Antibody Fv variants against a cyanobacterial putative restriction endonuclease domain

The starting design was a 226-residue antibody Fv, modelled with its loops against a helix and neighboring strands and loops of a putative restriction endonuclease domain-containing protein from Cyanobacteriota. Nothing was measured at the bench: all structures and outcomes here are computational predictions.

Target sequence: MELTAEGDLIIMPPTGGESGIRNSDLNADLVIWNRQTRLGYVFDSSTIFKLPNGAKRSPDVSWVIRERWEALSAEDRRRFPPLCPDFVIELRSETDSLPPLQRKMEEYLANGLRLGWLLDPQTPLAEIYRPDREVETLNFSTQQISPSLSGELVLPEFILDLTSIFHFE

Starting design: VH: EVQLLESGGGLVQPGGSLRLSCAASGFTISDDIMAWVRQAPGKGLEWVSLLFVWVGETYYADSVKGRFTISRDNSKNTLFLQMNRLRVEDTAVYFCVRSRRYGPLFGDLWGRGTLVTVSS VL: DIQMTQSPSTLSASVGDRVTMTCRASQTITPLLAWYQQKPGKAPKLLIYQADTLQSGIPSRFSGSGSGTEFTLTISSLQPDDVATYYCQQIYSGRTFGLGTKVEIK

Predicted complex (target, then binder):
């Protein structure tokens, strides 16, 4: 369940099994990297963030840099953290349409997101969201490129293999 | 025992080419960041190239972009560095270096190095 | 490019001395810094990673500290086996090394 900046409630359908596997794999890759670098904190889809614009959002995967998380009071850490994550992944499930997810990603950018990935296994494509830049789209059905995404300077030395995320037997 | 062993160094004229090899033993190159790092005689360390093995992504230092190519052959557990249009300033000992994807992300295993000399 | 400045370039000390050397980055890199030891004619060896974590098999007399742009390698009691050149490396953007600190016994 999420809340828009205007106060509208959004009730989300249950996640399907394949999306559950993909979400778990995404979280595991980021958690492993984060345990080695100790640069921040990783959150799963059950965490609700209170964005500066008043919206309450639950990204599929999120990450907050250590200094920002540790600056929060103990109460804020236990409730809805009052910040926008530094990094977000949104995974399109079979029941999701693309435009609402794209609007969510733009909302994160407007609220302080430093890097975001929208992953669409159906098309298949990935969209990369960066402040002050146009969205970069990687369409893996029409491009002959290695399917990977770099964490850039936000997640140094983190490179995600999309092959394992986009392919199910 | 876990080892990296470089080969293919030697004397070459400016403008020439060499191909360095790095054979891994005691482990399989898979979830690793493989690198080439060089050291000119009497000088410090300079990273040259990276390969993020699990995704095939490559990166190069500005001084070698367009001239050097890092690659691998997983069937032979071997990393390569193709060096083209060599210059005198490329003269160095070249080290093969491993960093673990699920470890410190720094070079925890180094080969002994192979000497490349570029001179007339 | 992130520039790494090491100081001093050469350090002479007696066996048993506490030895300290520094590495300064041109921008914040915390905690993505490592220290390497290179003995003459040998490949470098990883000592410290993530600024302060001791690599397996490295003697406890080695320690690292620092954050932001300034980092320190300390040898609590210098041994003859510690004669080497010490390099820092950052991996926040690229993989830049410092120019090294050469440690000698007086």
């Amino acid at each position: 369940m999420e809340l828009t900046a205007e106060g509208d409630l959004i009730i989300m359908p249950p996640t399907g099994g394949e999306s559950g596997i993909r979400n778990s794999d995404l979280n595991a890759d980021l958690v492993i990297w984060n345990r080695q670098t100790r640069l921040g904190y990783v959150f799963d889809s059950s965490t609700i963030f209170k964005l500066p614009n008043g919206a309450k959002r639950s990204p599929d995967v999120s990450w907050v840099i250590r200094e920002r998380w540790e600056a929060l009071s103990a109460e804020d850490r236990r409730r809805f953290p009052p910040l926008c994550p530094d990094f977000v992944i949104e995974l399109r499930s079979e029941t999701d349409s693309l435009p609402p997810l794209q609007r969510k990603m733009e909302e994160y950018l407007a609220n302080g997101l430093r890097l975001g990935w929208l992953l669409d296994p159906q098309t298949p494509l990935a969209e990369i969201y960066r402040p002050d830049r146009e969205v970069e789209t990687l369409n893996f059905s029409t491009q002959q490129i290695s399917p990977s995404l770099s964490g850039e300077l936000v997640l140094p030395e983190f490179i995600l293999d999309l092959t394992s995320i986009f392919h199910f037997e | 025992e876990v080892q990296l062993l470089e080969s293919g160094g030697g004397l070459v004229q400016p403008g020439g080419s060499l191909r360095l090899s790095c054979a891994a033993s005691g482990f399989t190159i898979s979830d690793d960041i493989m690198a080439w790092v060089r050291q000119a005689p009497g000088k410090g360390l300079e990273w040259v190239s990276l390969l993020f093995v699990w995704v095939g992504e490559t990166y190069y230092a500005d001084s070698v972009k367009g001239r050097f190519t890092i690659s691998r052959d997983n069937s032979k557990n071997t990393l390569f560095l193709q060096m083209n249009r060599l210059r005198v300033e490329d003269t160095a000992v070249y080290f093969c270096v491993r960093s673990r994807r699920y470890g410190p992300l720094f070079g925890d295993l180094w080969g002994r190095g192979t000497l490349v000399t570029v001179s007339s | 490019d992130i520039q790494m400045t090491q100081s001093p370039s050469t350090l002479s000390a007696s066996v048993g001395d506490r030895v300290t050397m520094t590495c300064r980055a041109s921008q914040t890199i915390t905690p993505l810094l490592a220290w390497y030891q290179q003995k003459p004619g040998k490949a470098p060896k990883l000592l410290i990673y993530q600024a302060d974590t001791l690599q397996s098999g490295i003697p406890s007399r080695f320690s690292g500290s620092g954050s932001g742009t300034e980092f320190t390698l300390t040898i609590s009691s210098l041994q003859p086996d510690d004669v080497a050149t010490y390099y820092c490396q950052q991996i926040y953007s690229g993989r830049t090394f410092g120019l090294g600190t050469k440690v000698e016994i007086k």

Antibody residues carry H: or L: for the heavy or light chain and are numbered sequentially along each chain. Residues without a prefix belong to the target.

CDR-H2 lay against the target's strands. H:F52, H:V55 and H:Y59 packed on I159, H:W54 hydrogen-bonded to its backbone, and H:E57 hydrogen-bonded to S148. CDR-H3 met the helix, where H:R101 formed a salt bridge with D29 and H:Y102 rested on I32. In the light chain, L:P31, L:L32 and L:Q50 covered Q36, T37 and L39, while L:I91, L:Y92 and L:R95 held the loop containing L153, P156 and E157.

The first variant, H:Y102->E/L:L32->I, scored far below the start, and the model could not place it confidently on the target. In CDR-H3, a carboxylate replaced the ring on hydrophobic I32, near acidic D29. In CDR-L1, a beta-branched side chain replaced the leucine that fitted against T37, L39 and P156. Either could have spoiled the fit.

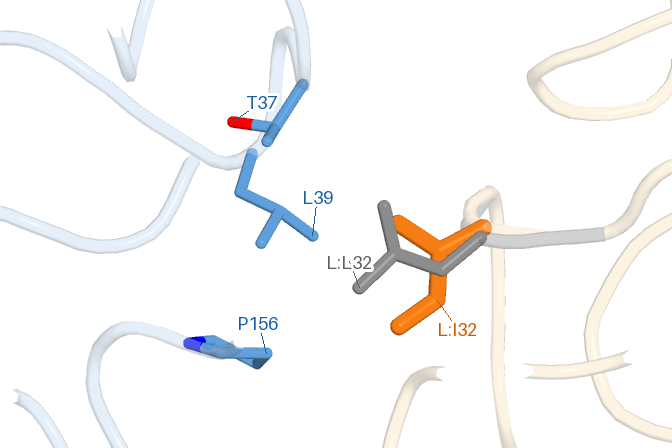
L:L32->I overlaid on the starting pose beside T37, L39 and P156, with the old side chain gray, the new one orange and target residues blue. Only one of the repeated predictions is pictured each time, with dashes for its possible hydrogen bonds; a bond that most other predictions lack is treated as absent in the text.

H:P104->R/L:R95->Y was computed to be highly unfavorable, also without a reliable pose. H:P104 had only grazed Q36, though proline may have helped shape CDR-H3. In CDR-L3, L:R95 had formed a salt bridge with E157, which a neutral tyrosine cannot do.

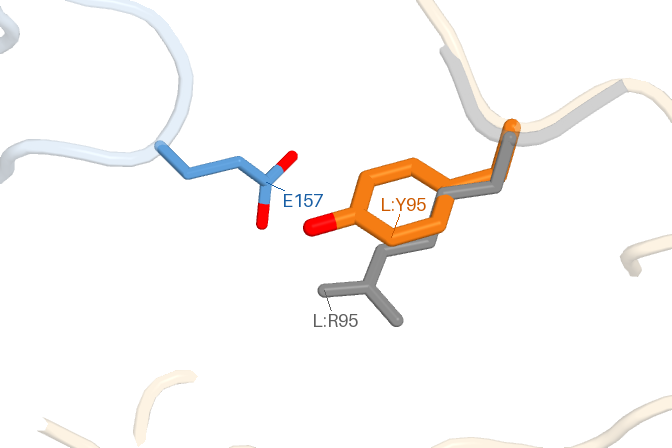
L:R95->Y overlaid on the starting pose, with E157.

With H:W54->F/L:I29->V, predicted affinity was essentially unchanged. Phenylalanine lacks the indole NH, so the hydrogen bond to the I159 backbone disappeared, leaving glancing contact with I159 and D161. That bond seemed dispensable in this setting. L:29, in CDR-L1, had no lasting target contact in either form. The starting design was kept.

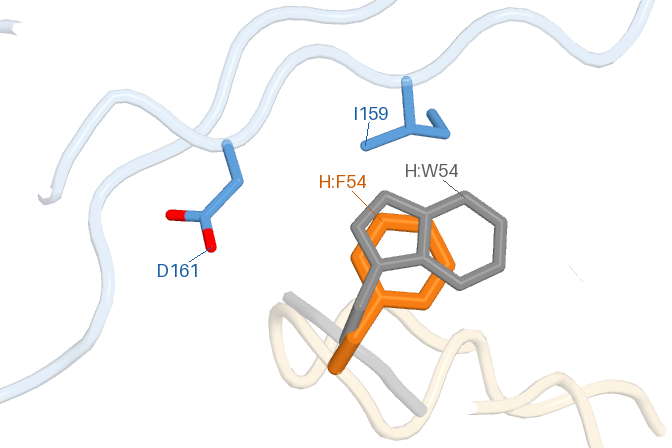
H:W54->F beside I159 and D161.

H:F52->Y/L:I91->Y was predicted to be severely damaging. H:F52 had packed on I159 and L:I91 on E157, and both side chains grew, one by a hydroxyl and the other to a full aromatic ring. Crowding was a possible cause, but no dependable pose emerged to show where.

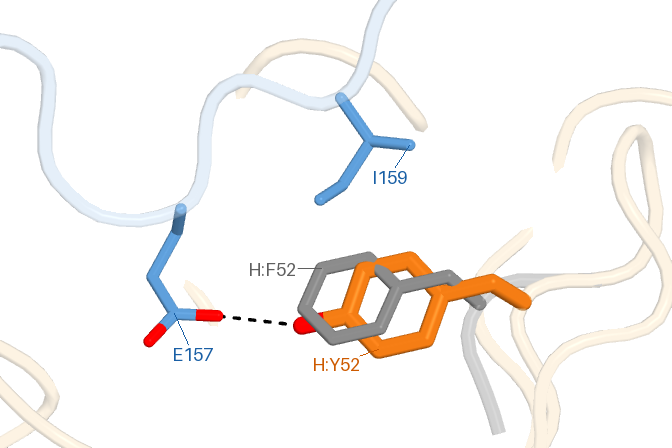
H:F52->Y with E157 and I159.

H:Y59->P/H:Y102->P scored far below the start and left the binding mode uncertain. It removed the rings that packed on I159 and I32. Proline also restricts the backbone and has no amide hydrogen, so distortion of CDR-H2 or CDR-H3 may have added to the lost packing.

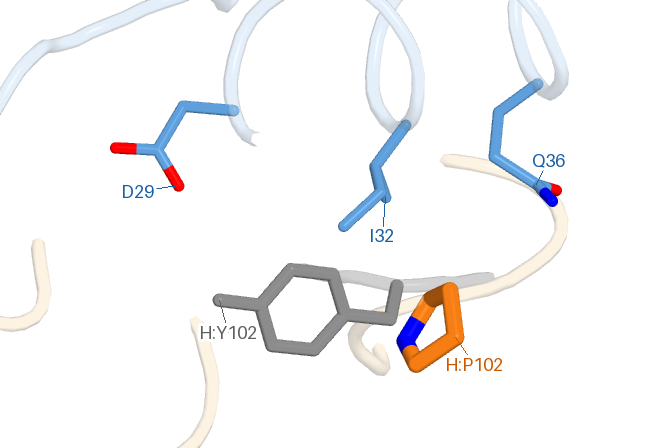
H:Y102->P overlaid on the starting pose near D29, I32 and Q36.

L:Y92->F/L:S93->G was predicted to be tolerated, with no real gain, and was not carried forward. The phenylalanine still packed on P156 but lost tyrosine's hydrogen bond to the L153 backbone. Glycine, like serine, only brushed L153. At this stage neither hydroxyl in CDR-L3 appeared essential.

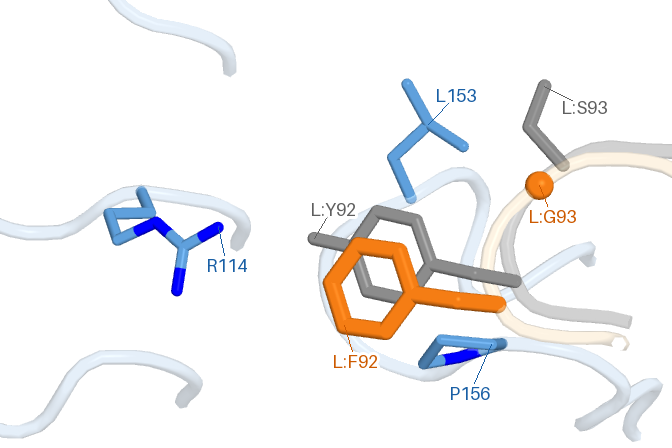
L:Y92->F/L:S93->G with R114, L153 and P156.

For H:L105->W/L:I91->L, predicted affinity was much lower and no convincing pose was found. H:L105, in CDR-H3, had been in light contact with W33, T37 and E157, where tryptophan may have been too large. The leucine at L:91 changed the shape of a side chain packed on E157 and could also have contributed.

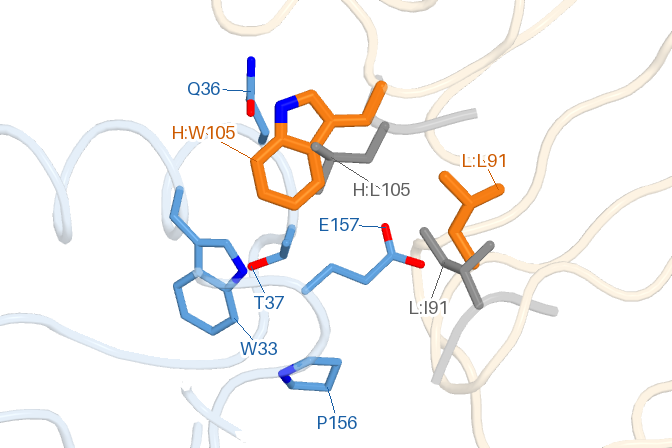
H:L105->W/L:I91->L among W33, Q36, T37, P156 and E157.

H:W54->R/H:Y59->V was computed to be strongly unfavorable, with no trustworthy placement. Both aromatic residues had contacted I159. Since the earlier H:F54 variant was tolerated without the backbone hydrogen bond, losing that bond was an unlikely explanation by itself. The flexible, charged arginine or the reduced packing from valine may have mattered more.

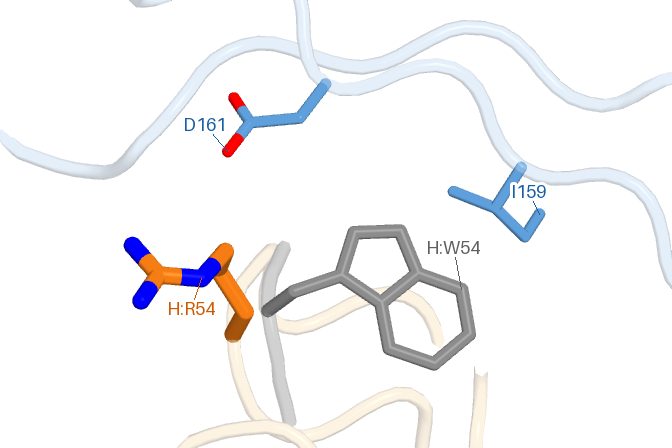
H:W54->R beside I159 and D161.

H:F52->Y/L:S93->A scored above the start and became the best design so far. H:Y52 kept the packing on I159 and added both packing and a hydrogen bond to E157, whose carboxylate is a natural partner for a phenolic hydroxyl. L:A93 just touched L153, as serine had. Elsewhere, H:E57 gained a hydrogen bond to S146 and the H:R101 backbone gained one to Q36. The new contacts made H:Y52 the likelier contributor, although it was not tested alone. They also cast suspicion on L:Y91 in the earlier pairing.

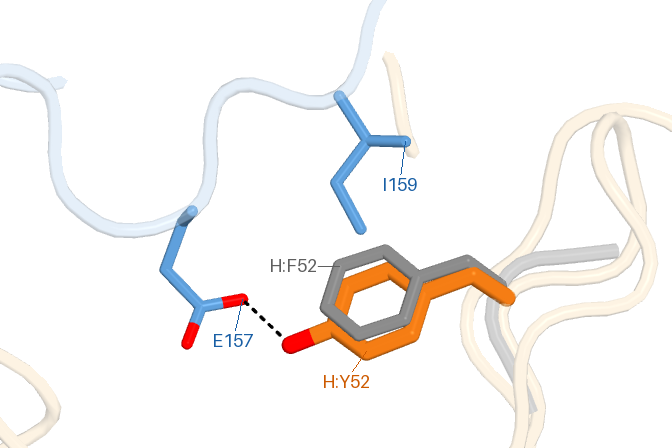
H:F52->Y against E157 and I159.

On that background, H:E57->R/H:Y59->D gave much higher predicted affinity and was carried forward. The glutamate had hydrogen-bonded to S146 and S148. Arginine bonded to both the side chain and backbone of S148 and packed on S148, L149 and I159, a plausible benefit of a long aliphatic stem ending in hydrogen-bond donors. H:Y59 by then hardly touched I159, and the aspartate made no persistent contact. H:W54 gained packing on I159, while L:I91 eased away from E157. The contacts pointed to the arginine, though an indirect role for the aspartate remained possible.

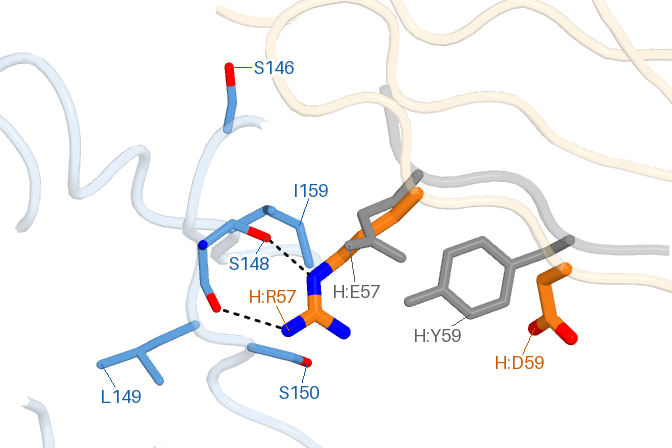
H:E57->R/H:Y59->D with S146, S148, L149, S150 and I159.

H:G103->R/L:I91->P was computed to be unfavorable relative to the best design so far. H:103 only skimmed Q36 before and after, and the proline retained the slight contact with E157 but not that with P156. Neighboring CDR-H3 residues gained packing on Q36 and E157, but L:P31 lost its packing on L39, and a salt bridge that L:D52 had by then formed with R38 was broken. Removing a glycine and adding a proline may have shifted the loops at the light chain's expense.

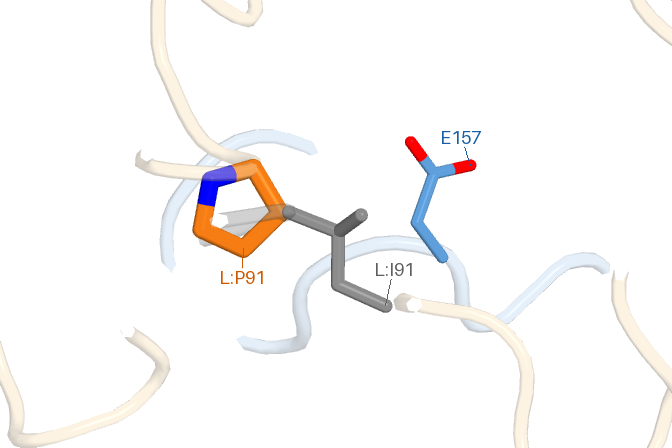
L:I91->P next to E157.

L:T30->Y/L:P31->L was predicted to be advantageous and became the best design so far. In CDR-L1, threonine had scarcely reached L39, whereas tyrosine packed on both L39 and I65. L:31 exchanged proline's contacts with T37 and L39 for leucine's packing on R38, and L:Y92 gained packing on L153. The pair probably helped by covering more nonpolar surface, with the ring taking over L39 as its neighbor moved to R38.

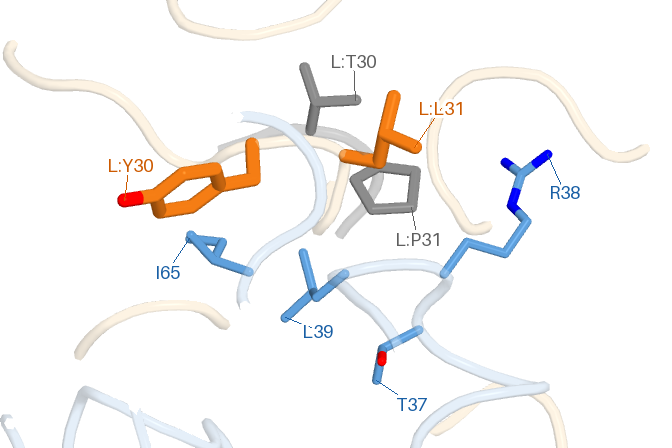
L:T30->Y/L:P31->L with T37, R38, L39 and I65.

Predicted affinity fell with H:W54->Y/H:R57->S. Tyrosine lost tryptophan's packing and backbone hydrogen bond at I159, only grazing I159 and D161. Serine still hydrogen-bonded to S148, but lacked arginine's bond to the S148 backbone and its reach to I159. CDR-H3 made new contacts with Q36, which apparently did not make up for the thinner cover over I159.

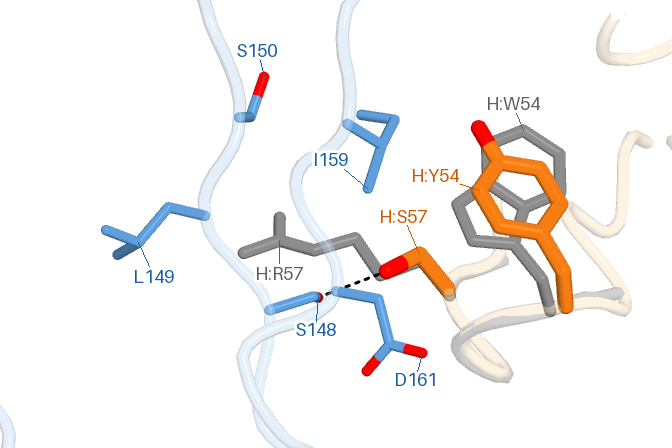
H:W54->Y/H:R57->S with S148, L149, S150, I159 and D161.

H:R101->F/L:D52->Y scored far below the best design so far. H:R101 had by then only marginal contact with D29 and I159, and phenylalanine made similarly faint contact with E157, F158 and I159. In CDR-L2, tyrosine gave up the aspartate's salt bridge with R38 and found no stable partner. R38 also lost L:L31 packing and a hydrogen bond from the L:Q50 backbone, and H:W54 lost its bond to I159. Releasing R38 was a likely cause, though removing a positive charge near D29 could have contributed.

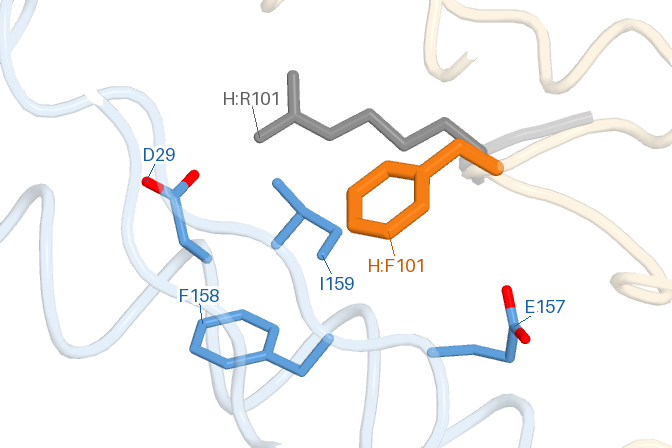
H:R101->F with D29, E157, F158 and I159.

H:R57->H/L:Y92->F was predicted to be damaging. The shorter histidine kept none of arginine's contacts with S148 and I159. Phenylalanine remained on P156 but lost both the hydrogen bond and the packing at L153. Because L:F92 had been tolerated earlier, the arginine looked like the greater loss, although the background had since changed.

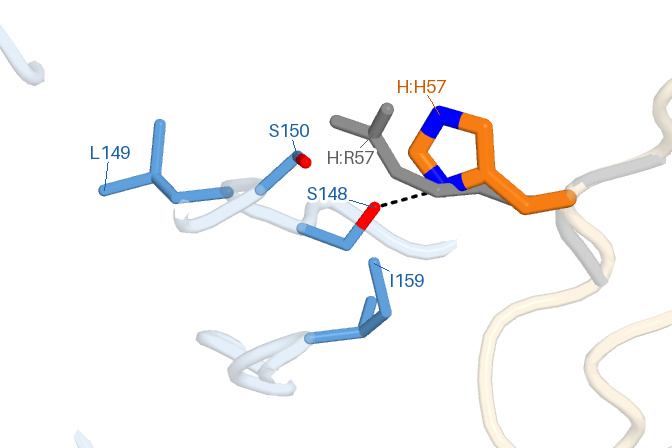
H:R57->H near S148, L149, S150 and I159.

H:G56->N/L:A93->Q scored about level with the best design so far and was not kept. H:56, in CDR-H2, stayed out of regular contact with the target. Glutamine packed on L153, which alanine had merely brushed, and the H:V55 backbone gained a hydrogen bond to S146. The contacts did not explain why these additions brought no gain.

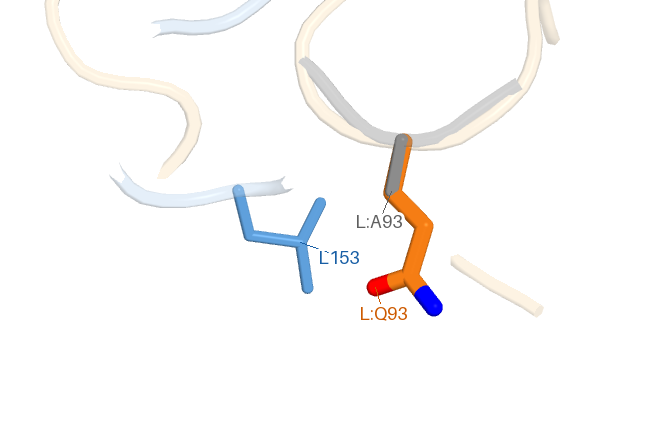
L:A93->Q beside L153.

L:I91->Y/L:Y92->F had lower predicted affinity than the best design so far. The larger residue at L:91 gained no packing and only grazed E157. L:F92 packed on L153 and P156 but could not hydrogen-bond to the L153 backbone. L:Q50 gained contacts with T37, while both it and L:L31 lost their hold on R38. The ring at L:91 may have displaced the light chain, though the missing hydroxyl at L:92 could share the blame.

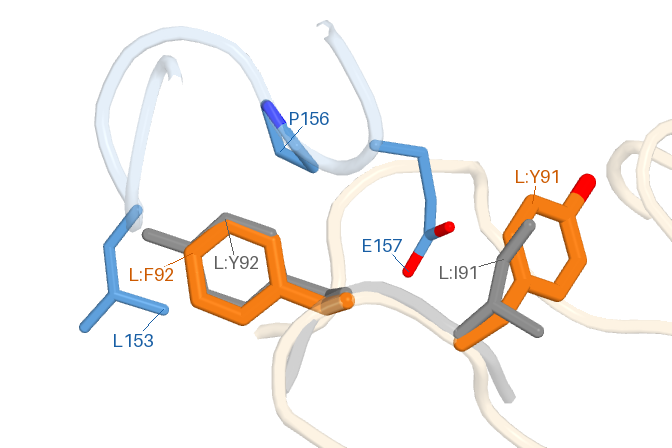
L:I91->Y/L:Y92->F with L153, P156 and E157.

The best design overall combined H:F52->Y/H:E57->R/H:Y59->D with L:T30->Y/L:P31->L/L:S93->A. Its predicted affinity was far higher than that of the start, and its interface was modelled with confidence.

Final design: VH: EVQLLESGGGLVQPGGSLRLSCAASGFTISDDIMAWVRQAPGKGLEWVSLLYVWVGRTDYADSVKGRFTISRDNSKNTLFLQMNRLRVEDTAVYFCVRSRRYGPLFGDLWGRGTLVTVSS VL: DIQMTQSPSTLSASVGDRVTMTCRASQTIYLLLAWYQQKPGKAPKLLIYQADTLQSGIPSRFSGSGSGTEFTLTISSLQPDDVATYYCQQIYAGRTFGLGTKVEIK

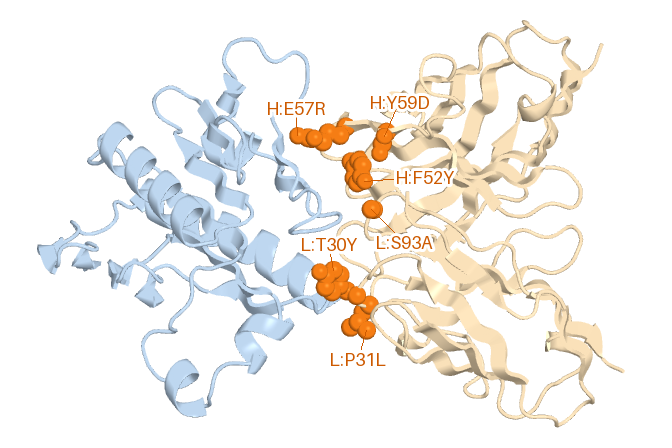
The final complex, with the target pale blue, the antibody pale orange and side chains that differ from the start shown as orange spheres.

On the strand side of this target, the predictions favored broad cover of I159 by H:Y52, H:W54, H:V55 and H:R57. The preferred residues combined packing with hydrogen bonding: tyrosine at H:52 reaching E157, and a long arginine at H:57 reaching S148. On the helix and the loop after it, they favored an aromatic H:Y102 on I32, L:Y30 over L39 and I65, leucines at L:31 and L:32, and L:Q50 at Q36. Charges were best matched, with L:D52 against R38 and L:R95 against E157, while the ring of L:Y92 lay on L153 and P156. L:93 accepted several small or polar residues.

The predictions argued against shortening H:R57, removing either salt bridge, loosening the contacts around R38, or giving up the ring at H:102. Every variant that replaced L:I91 scored lower, as did those that introduced proline or put bulky residues at H:103 to H:105. Because all substitutions were made in pairs, these preferences remained inferences about individual positions.